# Designing a nanobody against Arabidopsis glycosyltransferase family protein 64 C3

The target is glycosyltransferase family protein 64 C3 from *Arabidopsis thaliana*.

Target sequence: DPDPCDATNQREFQKLRSDQITVLINGYSEYRIPLLQTIVASYSSSSIVSSILVLWGNPSTPDQLLDQLYQNLTQYSPGSASISLIQQSSSSLNARFLPRSSVDTRAVLICDDDVEIDQRSLEFAFSVWKSNPDRLVGTFVRSHGFDLQGKEWIYTVHPDKYSIVLTKFMMMKQDYLFEYSCKGGVEMEEMRMIVDQMRNCEDILMNFVAADRLRAGPIMVGAERVRDWGDARNEEVEERVRDVGLSSRRVEHRKRRGNCIREFHRVMGKMPLMYSYGKVVNSVGEQGLCRKAGKLVFCDRD

Starting nanobody, numbered sequentially rather than by an antibody scheme: QVQLQESGGGLVQPGGSLRLSCAASGFTFSDYWMSWVRQAPGEGREWVSDISGSGGYTYYADSVKGRFTIARDNVKNTLYLLMDSLKSDDTAVYYCARELYYDSSGEGYFDHWGQGTQVTVSS

Here is the predicted structure of the unmutated complex.
């Protein structure tokens, strides 16, 4: 797409496919290629996936490796989903949200190359999204908060509310790609530049875009099985990076992401993020515990 | 070819100061966040500090905050760590590392490391 922001390339929502999704999955690390191939193969086998676009953001990757990656992706993906490998023109994280003319579905799934959920949970998430097409729907959530002592916005986890869906699994209306990348004028340009400076936080910025447009928070959905190779990946990375003993770096990650929230708030002049409560799960039979005949069982269960 | 080379380590008494340097080549230095990571004998690696490509954002581990200062010179392609008020607990091999990126899971990755420079704090 020579100009991803050419509005003549945007299709009306009603003309987009309603029965399937397009998966957009980032790749960067050569060490994650085996995981990436596994995730693509898994999602490609689902009947609700029309196509998978692998967005390769590492400009240093040899062409020979990319050719091998593409061959493996197509060989191991026997379903009807089309597979594309797109070498991105830059390493900018904003590029994952560029609108693309090949996206012909109402919904897109944004995901990372180290987390997978099972097919039944993918399909359930799509069902929840179809009932709420303007909201971000995902399985991994975080929160903004206000630190009263420091008098500043922070990135955090609350036990009972959330406001941010992570790109580990983020299903959304495809229109948000155009909203993020092409609209909002100088404010969005500055916020996208902050993402580039931080080399982080594109997911938080997308949550700002969605919350500001909709004036509602995202929806968390439960998954039956999750493979989070991000934690297990420590076993497969170089020892210097793996087992980093970097608990302070996890704190730094939260501080850096908190700084993104503060900068986005400053640029916009408001805090559009809104809290959501509760998780949508694919189960009607789990209603707390009751004691029946001396045993603890789920209430309202036969 | 990306290369990172640390220098400036040595033996110093408690309360002393050192300045570590890391010379970078083979890439556009100002495009990347850079980090200092240290490893004490028999222990895992501990992140110390990082700095944005422009130098505008800096972060420090709590164990060094107020005592260490990270800096960079994008004309000379050099990363620095100014260490003051050194303690015996600061004894370690110090590495400079180029940050690959942070993903939404909060995992930061370093794709290139220097050889390290030894800092020893003892009386």
């Amino acid at each position: 797409d020579p100009d991803p922001c050419d509005a003549t390339n945007q299709r009306e929502f009603q003309k987009l496919r309603s029965d399937q999704i397009t998966v957009l999955i980032n790749g960067y690390s050569e060490y994650r290629i085996p995981l990436l191939q596994t995730i693509v193969a898994s999602y490609s086998s689902s009947s609700i996936v029309s196509s998978i676009l692998v967005l390769w953001g590492n400009p240093s990757t040899p062409d020979q490796l990319l050719d091998q990656l593409y061959q493996n992706l197509t060989q191991y993906s026997p379903g009807s989903a089309s597979i594309s490998l797109i070498q991105q023109s830059s390493s900018s994280l904003n590029a994952r949200f560029l609108p693309r003319s090949s996206v012909d579905t109402r919904a897109v799934l944004i995901c990372d190359d180290d987390v997978e959920i099972d097919q039944r949970s993918l399909e359930f998430a799509f069902s929840v999204w179809k009932s709420n097409p303007d909201r971000l729907v995902g399985t991994f959530v975080r929160s903004h908060g206000f630190d009263l002592q420091g008098k500043e916005w922070i990135y955090t986890v609350h036990p009972d509310k959330y406001s941010i869906v992570l790109t580990k699994f983020m299903m959304m209306k495809q229109d948000y790609l155009f909203e993020y990348s092409c609209k909002g004028g100088v404010e969005m340009e500055e916020m996208r530049m902050i993402v580039d400076q931080m080399r982080n936080c594109e997911d938080i910025l997308m949550n700002f875009v969605a919350a500001d447009r909709l004036r509602a928070g995202p929806i968390m959905v439960g998954a039956e099985r999750v493979r989070d190779w991000g934690d297990a990946r420590n076993e497969e990375v170089e020892e210097r990076v793996r087992d980093v003993g970097l608990s302070s770096r996890r704190v730094e990650h939260r501080k850096r992401r908190g700084n993104c929230i503060r900068e986005f708030h400053r640029v916009m002049g408001k805090m559009p993020l809104m809290y959501s409560y509760g998780k949508v799960v694919n189960s009607v039979g789990e209603q707390g515990l009751c004691r029946k005949a001396g045993k603890l069982v789920f209430c309202d269960r036969d | 070819q990306v290369q990172l080379q640390e220098s400036g380590g040595g033996l110093v008494q408690p309360g002393g100061s050192l300045r570590l340097s890391c010379a970078a080549s083979g890439f556009t230095f100002s495009d990347y966040w850079m980090s200092w990571v240290r490893q004490a004998p028999g222990e895992g690696r501990e992140w110390v500090s990082d700095i944005s490509g422009s130098g505008g954002y800096t972060y420090y581990a709590d164990s060094v905050k107020g005592r260490f200062t990270i800096a960079r010179d994008n004309v000379k392609n050099t990363l620095y760590l100014l260490m003051d008020s050194l303690k015996s607990d600061d004894t370690a091999v110090y590495y400079c590392a180029r940050e690959l990126y942070y993903d939404s899971s909060g995992e930061g990755y370093f794709d290139h490391w220097g050889q390290g420079t030894q800092v020893t704090v003892s009386s």

All structures and changes in binding described here are computed predictions, not measurements.

## CDR1

The first mutant changes the nanobody's Asp31 to Trp and Trp33 to Asp, and is predicted to be severely damaging. Originally, the backbone of Asp31 hydrogen-bonds to target Arg199, while Trp33 bonds to the backbone of target Gln197 and lies against the target's Met198, Arg199 and Arg256. The model cannot place the mutant reliably, so its contacts are unknown. Losing the broad ring of Trp33 is a plausible cause, although neither change is tested alone. The starting design remains the current lead.

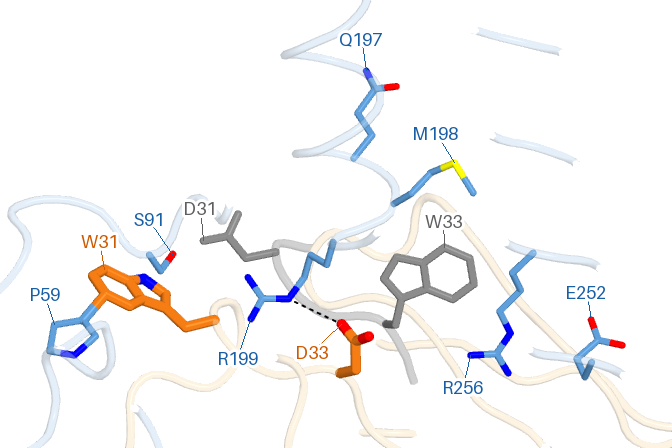
Trp33 to Asp and Asp31 to Trp near target Gln197, Met198, Arg199 and Arg256, with old side chains gray, new ones orange and target residues blue. The close-ups each come from a single predicted structure, whose polar contacts are dashed; some don't hold up in repeat predictions, and the text doesn't count them.

## CDR3 and the neighboring CDR2 surface

Changing His112 to Ser, at the end of CDR3, leaves predicted binding essentially unchanged. Neither residue keeps a consistent contact with the target, which probably explains why side-chain size matters little here. The current lead keeps its histidine.

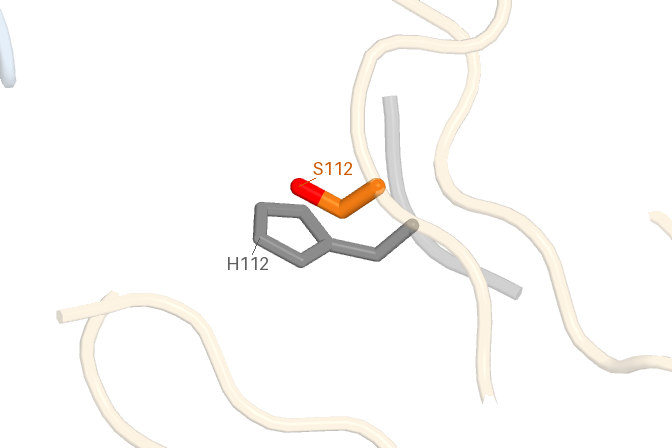
His112 to Ser, with no target residue near enough to draw.

Ser104 to Glu with His112 to Tyr is predicted to be tolerated, without a gain. In mid-CDR3, Ser104 hydrogen-bonds to the target's Asp112, Thr167 and Lys168 backbone. Glutamate keeps the Thr167 bond and rests against target Leu166 and Lys168, but brings its negative charge near target Asp112, Glu202 and Asp203. The nanobody shifts, and Tyr112 finds no lasting partner. New packing and charge repulsion may offset each other, and neither change is kept.

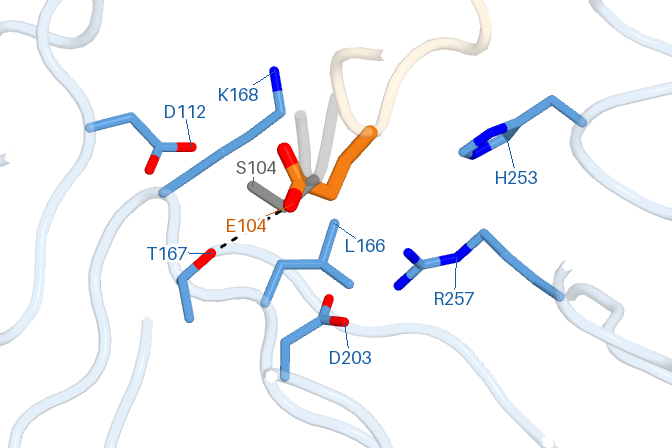
Ser104 to Glu among target Asp112, Leu166, Thr167, Lys168 and Asp203.

With Tyr59 to Trp in CDR2, again alongside His112 to Tyr, the nanobody is less likely to bind, by the model. Tyr59 lies across target Glu252, Lys255 and Arg256 and hydrogen-bonds to Asn259 in the same helix. Tryptophan keeps that packing and reaches target Met198, but bonds to Glu252 instead. Tyr112 only grazes the target. The nanobody moves and its Asp31 loses the bond to target Arg199, so the larger ring may fit at a cost elsewhere. The current lead stays.

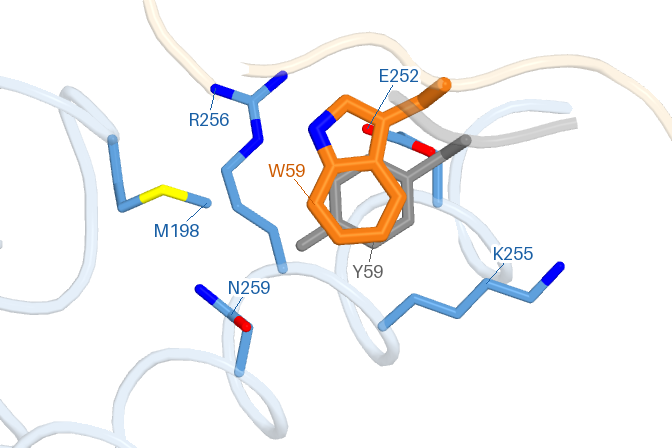
Tyr59 to Trp beside target Met198, Glu252, Lys255, Arg256 and Asn259.

## The middle of CDR3

Predicted binding is improved by Gly106 to Ser together with His112 to Tyr. Gly106 only brushes target His253, whereas Ser106 hydrogen-bonds to it through the backbone. Nearby, the nanobody's Ser104 gains a backbone bond to target Arg257, and its Glu107 settles against target Arg250 and His253. Tyr112 has no stable contact, which suggests a better-seated loop around position 106, though the changes are not separated. Both enter the current lead.

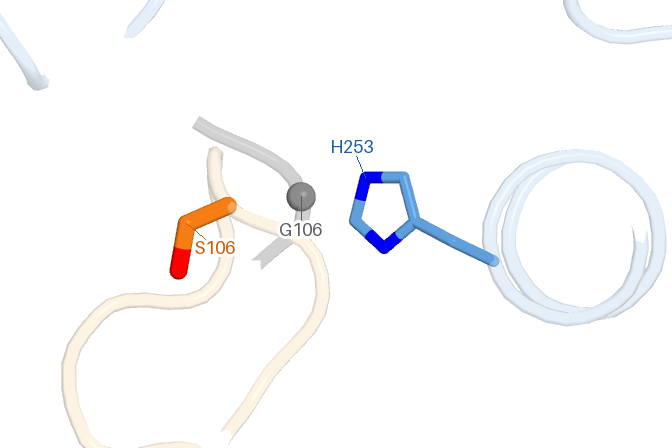
Gly106 to Ser next to target His253.

Changing Ser105 to Arg while returning Ser106 to Gly is predicted to be harmful. Ser105 hydrogen-bonds to target Asp112 and touches target Leu166 and Lys168. Arginine makes a salt bridge with target Asp114, but also approaches the target's positive Arg32 and Lys168. Gly106 retains the backbone bond to His253, so that bond does not require serine, but the recently gained contacts with target Arg257 and Arg250 disappear. Repulsion and a disturbed loop may outweigh the salt bridge, and the mutant is dropped.

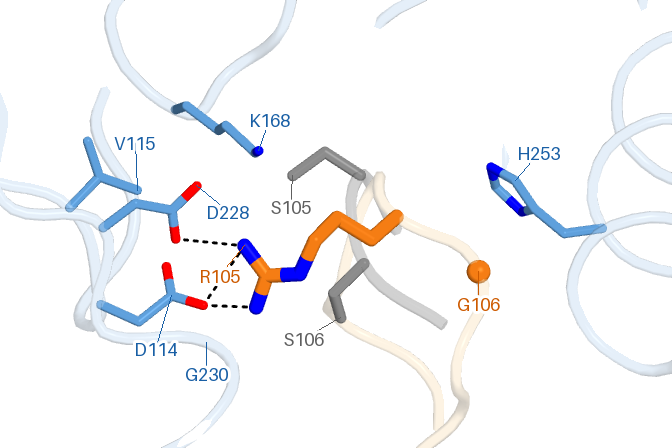
Ser105 to Arg and Ser106 to Gly near target Asp114, Lys168 and His253, with the old binder laid onto the new pose.

The next mutant combines Asp103 to Lys, Ser104 to Gly, Ser105 to Asp and Tyr112 back to His, and is predicted to be advantageous. Asp103 pairs with target Arg32 but sits beside the target's acidic Asp112, Asp113 and Asp114. Lysine reverses this trade, pairing with Asp114 while lying near Arg32. Gly104 uses its backbone to bond with target Glu202 and Arg257. Asp105 stays against target Leu166 and forms a salt bridge with Arg257, despite the nearby target Asp203. His112 remains unengaged. The loop's charges seem better matched to their surroundings, although no single change can take the credit. All four are carried forward.

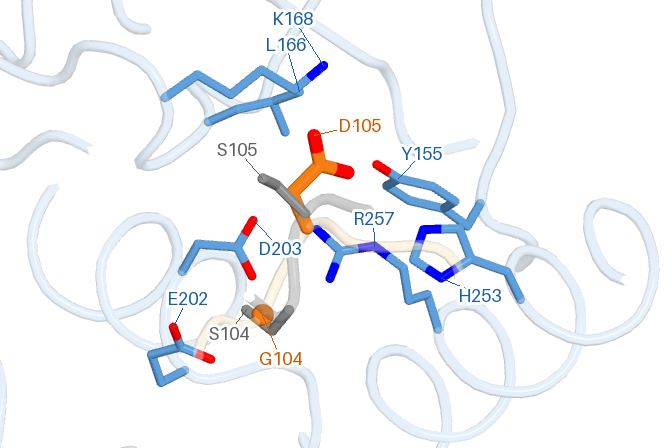
Ser105 to Asp and Ser104 to Gly among target Tyr155, Leu166, Glu202, Asp203 and Arg257.

On its own, Lys103 to His is predicted to be harmless. The salt bridge to target Asp114 goes, but so does the like-charge approach to target Arg32, and histidine hydrogen-bonds to the target's Arg32 and Asp112. A positive charge at position 103 therefore appears dispensable. The current lead keeps lysine.

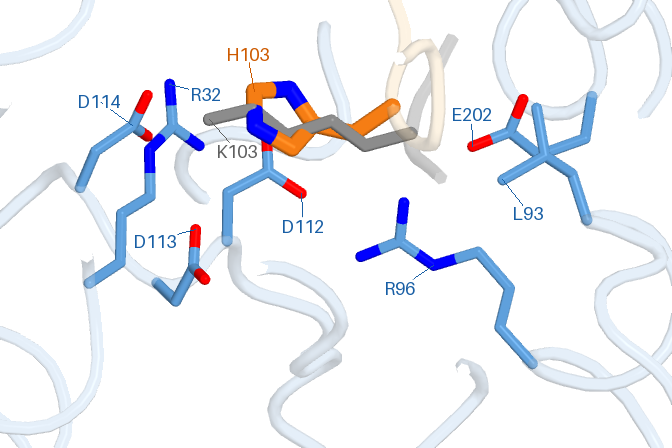
Lys103 to His near target Arg32, Asp112, Asp113 and Asp114.

Tyr101 to Trp, Lys103 to Gly and Ser106 to Lys together leave predicted binding about the same. Like tyrosine, Trp101 leans on target Leu93 and Arg199, but it loses the contact and hydrogen bond with target Asn200. Gly103 makes little contact, while Lys106 takes over the acidic patch, forming salt bridges with target Asp112 and Asp114 close to target Arg32. The loop can apparently deliver a lysine to this patch from either position. These changes are not adopted.

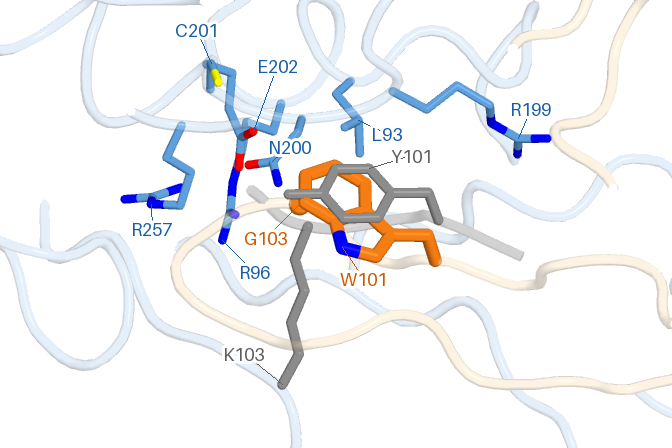
Tyr101 to Trp and Lys103 to Gly near target Leu93, Arg199, Asn200 and Glu202.

## CDR2 and CDR3 around target Arg256

A mutant carrying Tyr59 to Phe, Tyr101 to Leu, Lys103 to Gly and Ser106 to Lys is more likely to bind, by the model. Lacking a hydroxyl, Phe59 gives up the hydrogen bond to target Asn259 but sits against that residue and the target's Met198, Lys255 and Arg256. Leu101 leaves the tyrosine's partners for Arg256, whose long side chain offers some nonpolar surface. Gly103 again makes little contact, and Lys106 again pairs with target Asp112 and Asp114. The nanobody's Tyr57 also gains contacts with target Gln197 and Glu263.

Since the previous mutant shares Gly103 and Lys106, the difference points to Phe59, Leu101 or both. This mutant becomes the current lead.

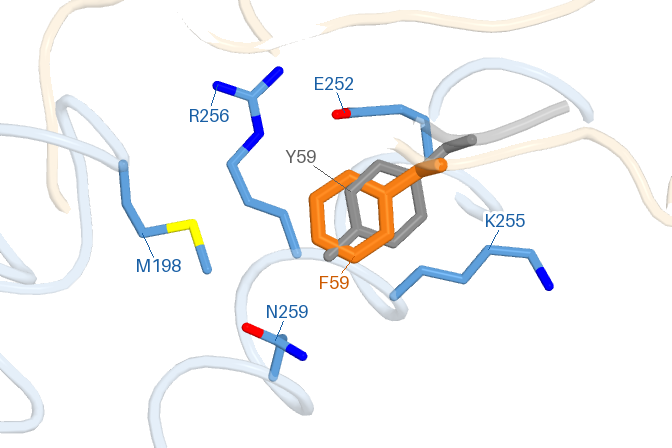
Tyr59 to Phe beside target Met198, Lys255, Arg256 and Asn259.

## The flanks of CDR3

The combination of Leu100 to Ile, Leu101 to Phe and Tyr102 to Thr is predicted to be tolerated. Ile100 keeps leucine's contact with target Tyr28, and Phe101 exchanges target Arg256 for Arg199. Tyr102 spans target Tyr28, Ser29 and Arg32, whereas the smaller threonine reaches only Tyr28. The ring at 102 thus seems unnecessary in this combination, but the current lead is retained.

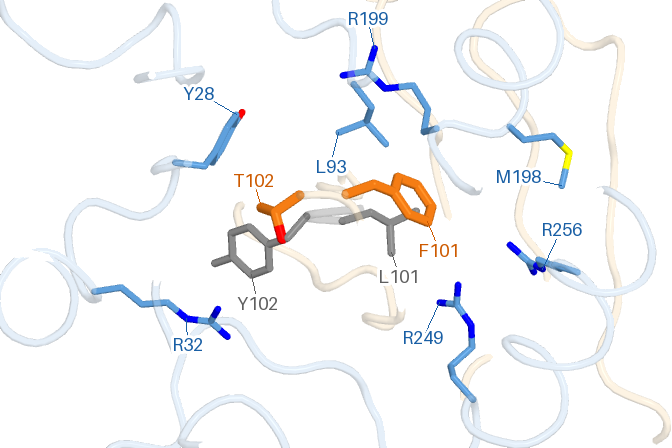
Tyr102 to Thr and Leu101 to Phe near target Tyr28, Arg32, Arg199 and Arg256.

Predicted binding is reduced when Leu100 to Tyr accompanies Leu101 to Phe. Tyr100 still meets target Tyr28, and Phe101 touches target Arg199 as well as Arg256, so the local contacts do not explain the decline. Farther away, the nanobody's Tyr57 loses target Glu263 and its Gly104 loses a backbone bond to target Asn200, perhaps because the bulkier pair alters how the loops sit. Neither change is kept.

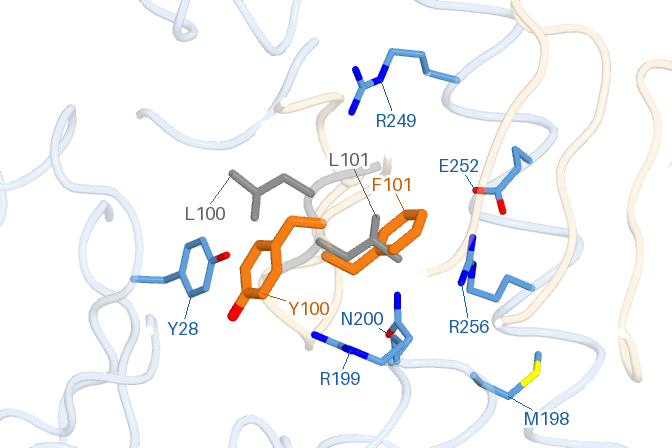
Leu101 to Phe and Leu100 to Tyr near target Tyr28, Arg199, Asn200 and Arg256.

Leu100 to Ile, Leu101 to Phe and Tyr102 to Met are jointly predicted to be harmless, though no help. Ile100 now only skims target Tyr28, Phe101 lies against target Arg199 and Arg256, and Met102 keeps just Tyr28 among the tyrosine's partners. The nanobody's Arg45 and Glu99 gain salt bridges to target Asp243 and Arg249, respectively, which may compensate. The current lead stands.

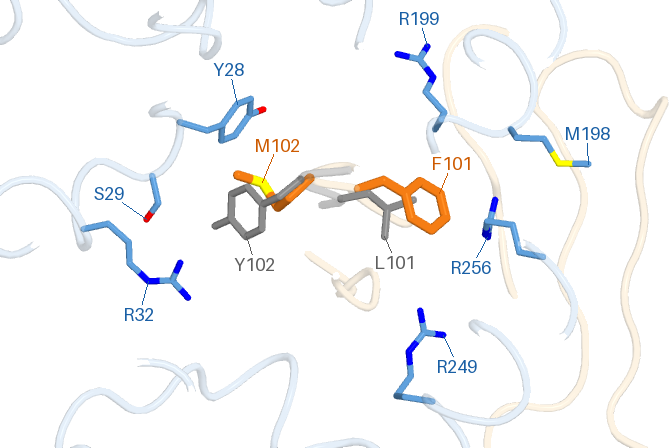
Tyr102 to Met and Leu101 to Phe near target Tyr28, Ser29, Arg32, Arg199 and Arg256.

Pairing Leu101 to Phe with Gly108 to Asp is predicted to be damaging. The backbone of Gly108 hydrogen-bonds to target Arg249, but aspartate hardly contacts that arginine despite its opposite charge. Phe101 moves from target Arg256 to Arg199, and CDR2 loses contacts with target Glu263 and Met198. Because Phe101 also occurs in tolerated mutants, suspicion falls on position 108, where glycine may permit a backbone shape that aspartate disfavors. The mutant is set aside.

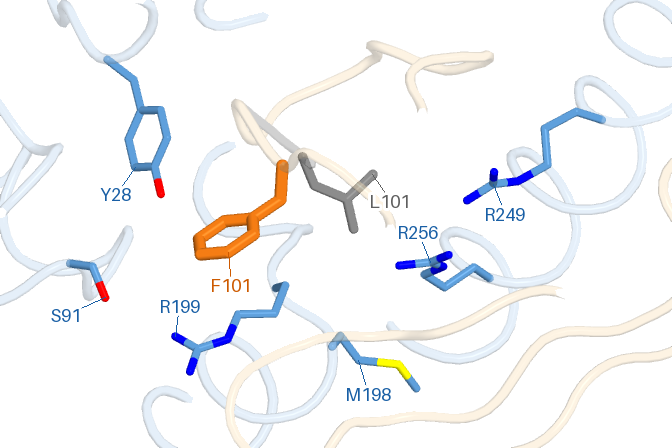
Leu101 to Phe near target Tyr28, Arg199, Arg249 and Arg256.

## The whole interface

The best design carries Tyr59 to Phe, Tyr101 to Leu, Asp103 to Gly, Ser104 to Gly, Ser105 to Asp and Gly106 to Lys. Its predicted binding is greatly improved over the start, and its interface is modelled with confidence.

Final sequence: QVQLQESGGGLVQPGGSLRLSCAASGFTFSDYWMSWVRQAPGEGREWVSDISGSGGYTFYADSVKGRFTIARDNVKNTLYLLMDSLKSDDTAVYYCARELLYGGDKEGYFDHWGQGTQVTVSS

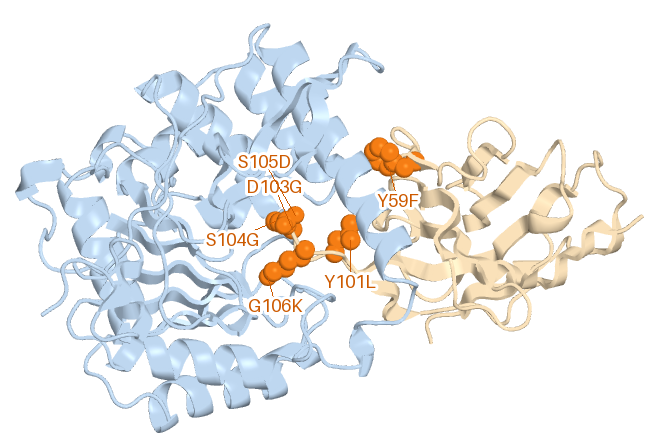
The final complex, with the target pale blue, the nanobody pale orange and side chains that differ from the start as orange spheres.

The predictions favor a nanobody that covers target Met198 and the helix around Arg256 with aromatic and nonpolar side chains: Trp33, Tyr57, Phe59 and Leu101. Acidic residues support them, with the nanobody's Asp50 and Glu99 pairing with target Arg256 and its Asp62 with target Lys255. In CDR3, they favor glycines at 104 and 108 for backbone hydrogen bonds, an aspartate at 105 facing target Arg142 and Arg257, and a lysine at 106 facing target Asp112 and Asp114. An aliphatic residue at 100 suits target Tyr28, while nanobody positions 102, 103 and 112 accept more variety.

Although each was seen only alongside another change, the predictions argue against Trp31 with Asp33, tryptophan at 59, tyrosine at 100, arginine at 105 and aspartate at 108.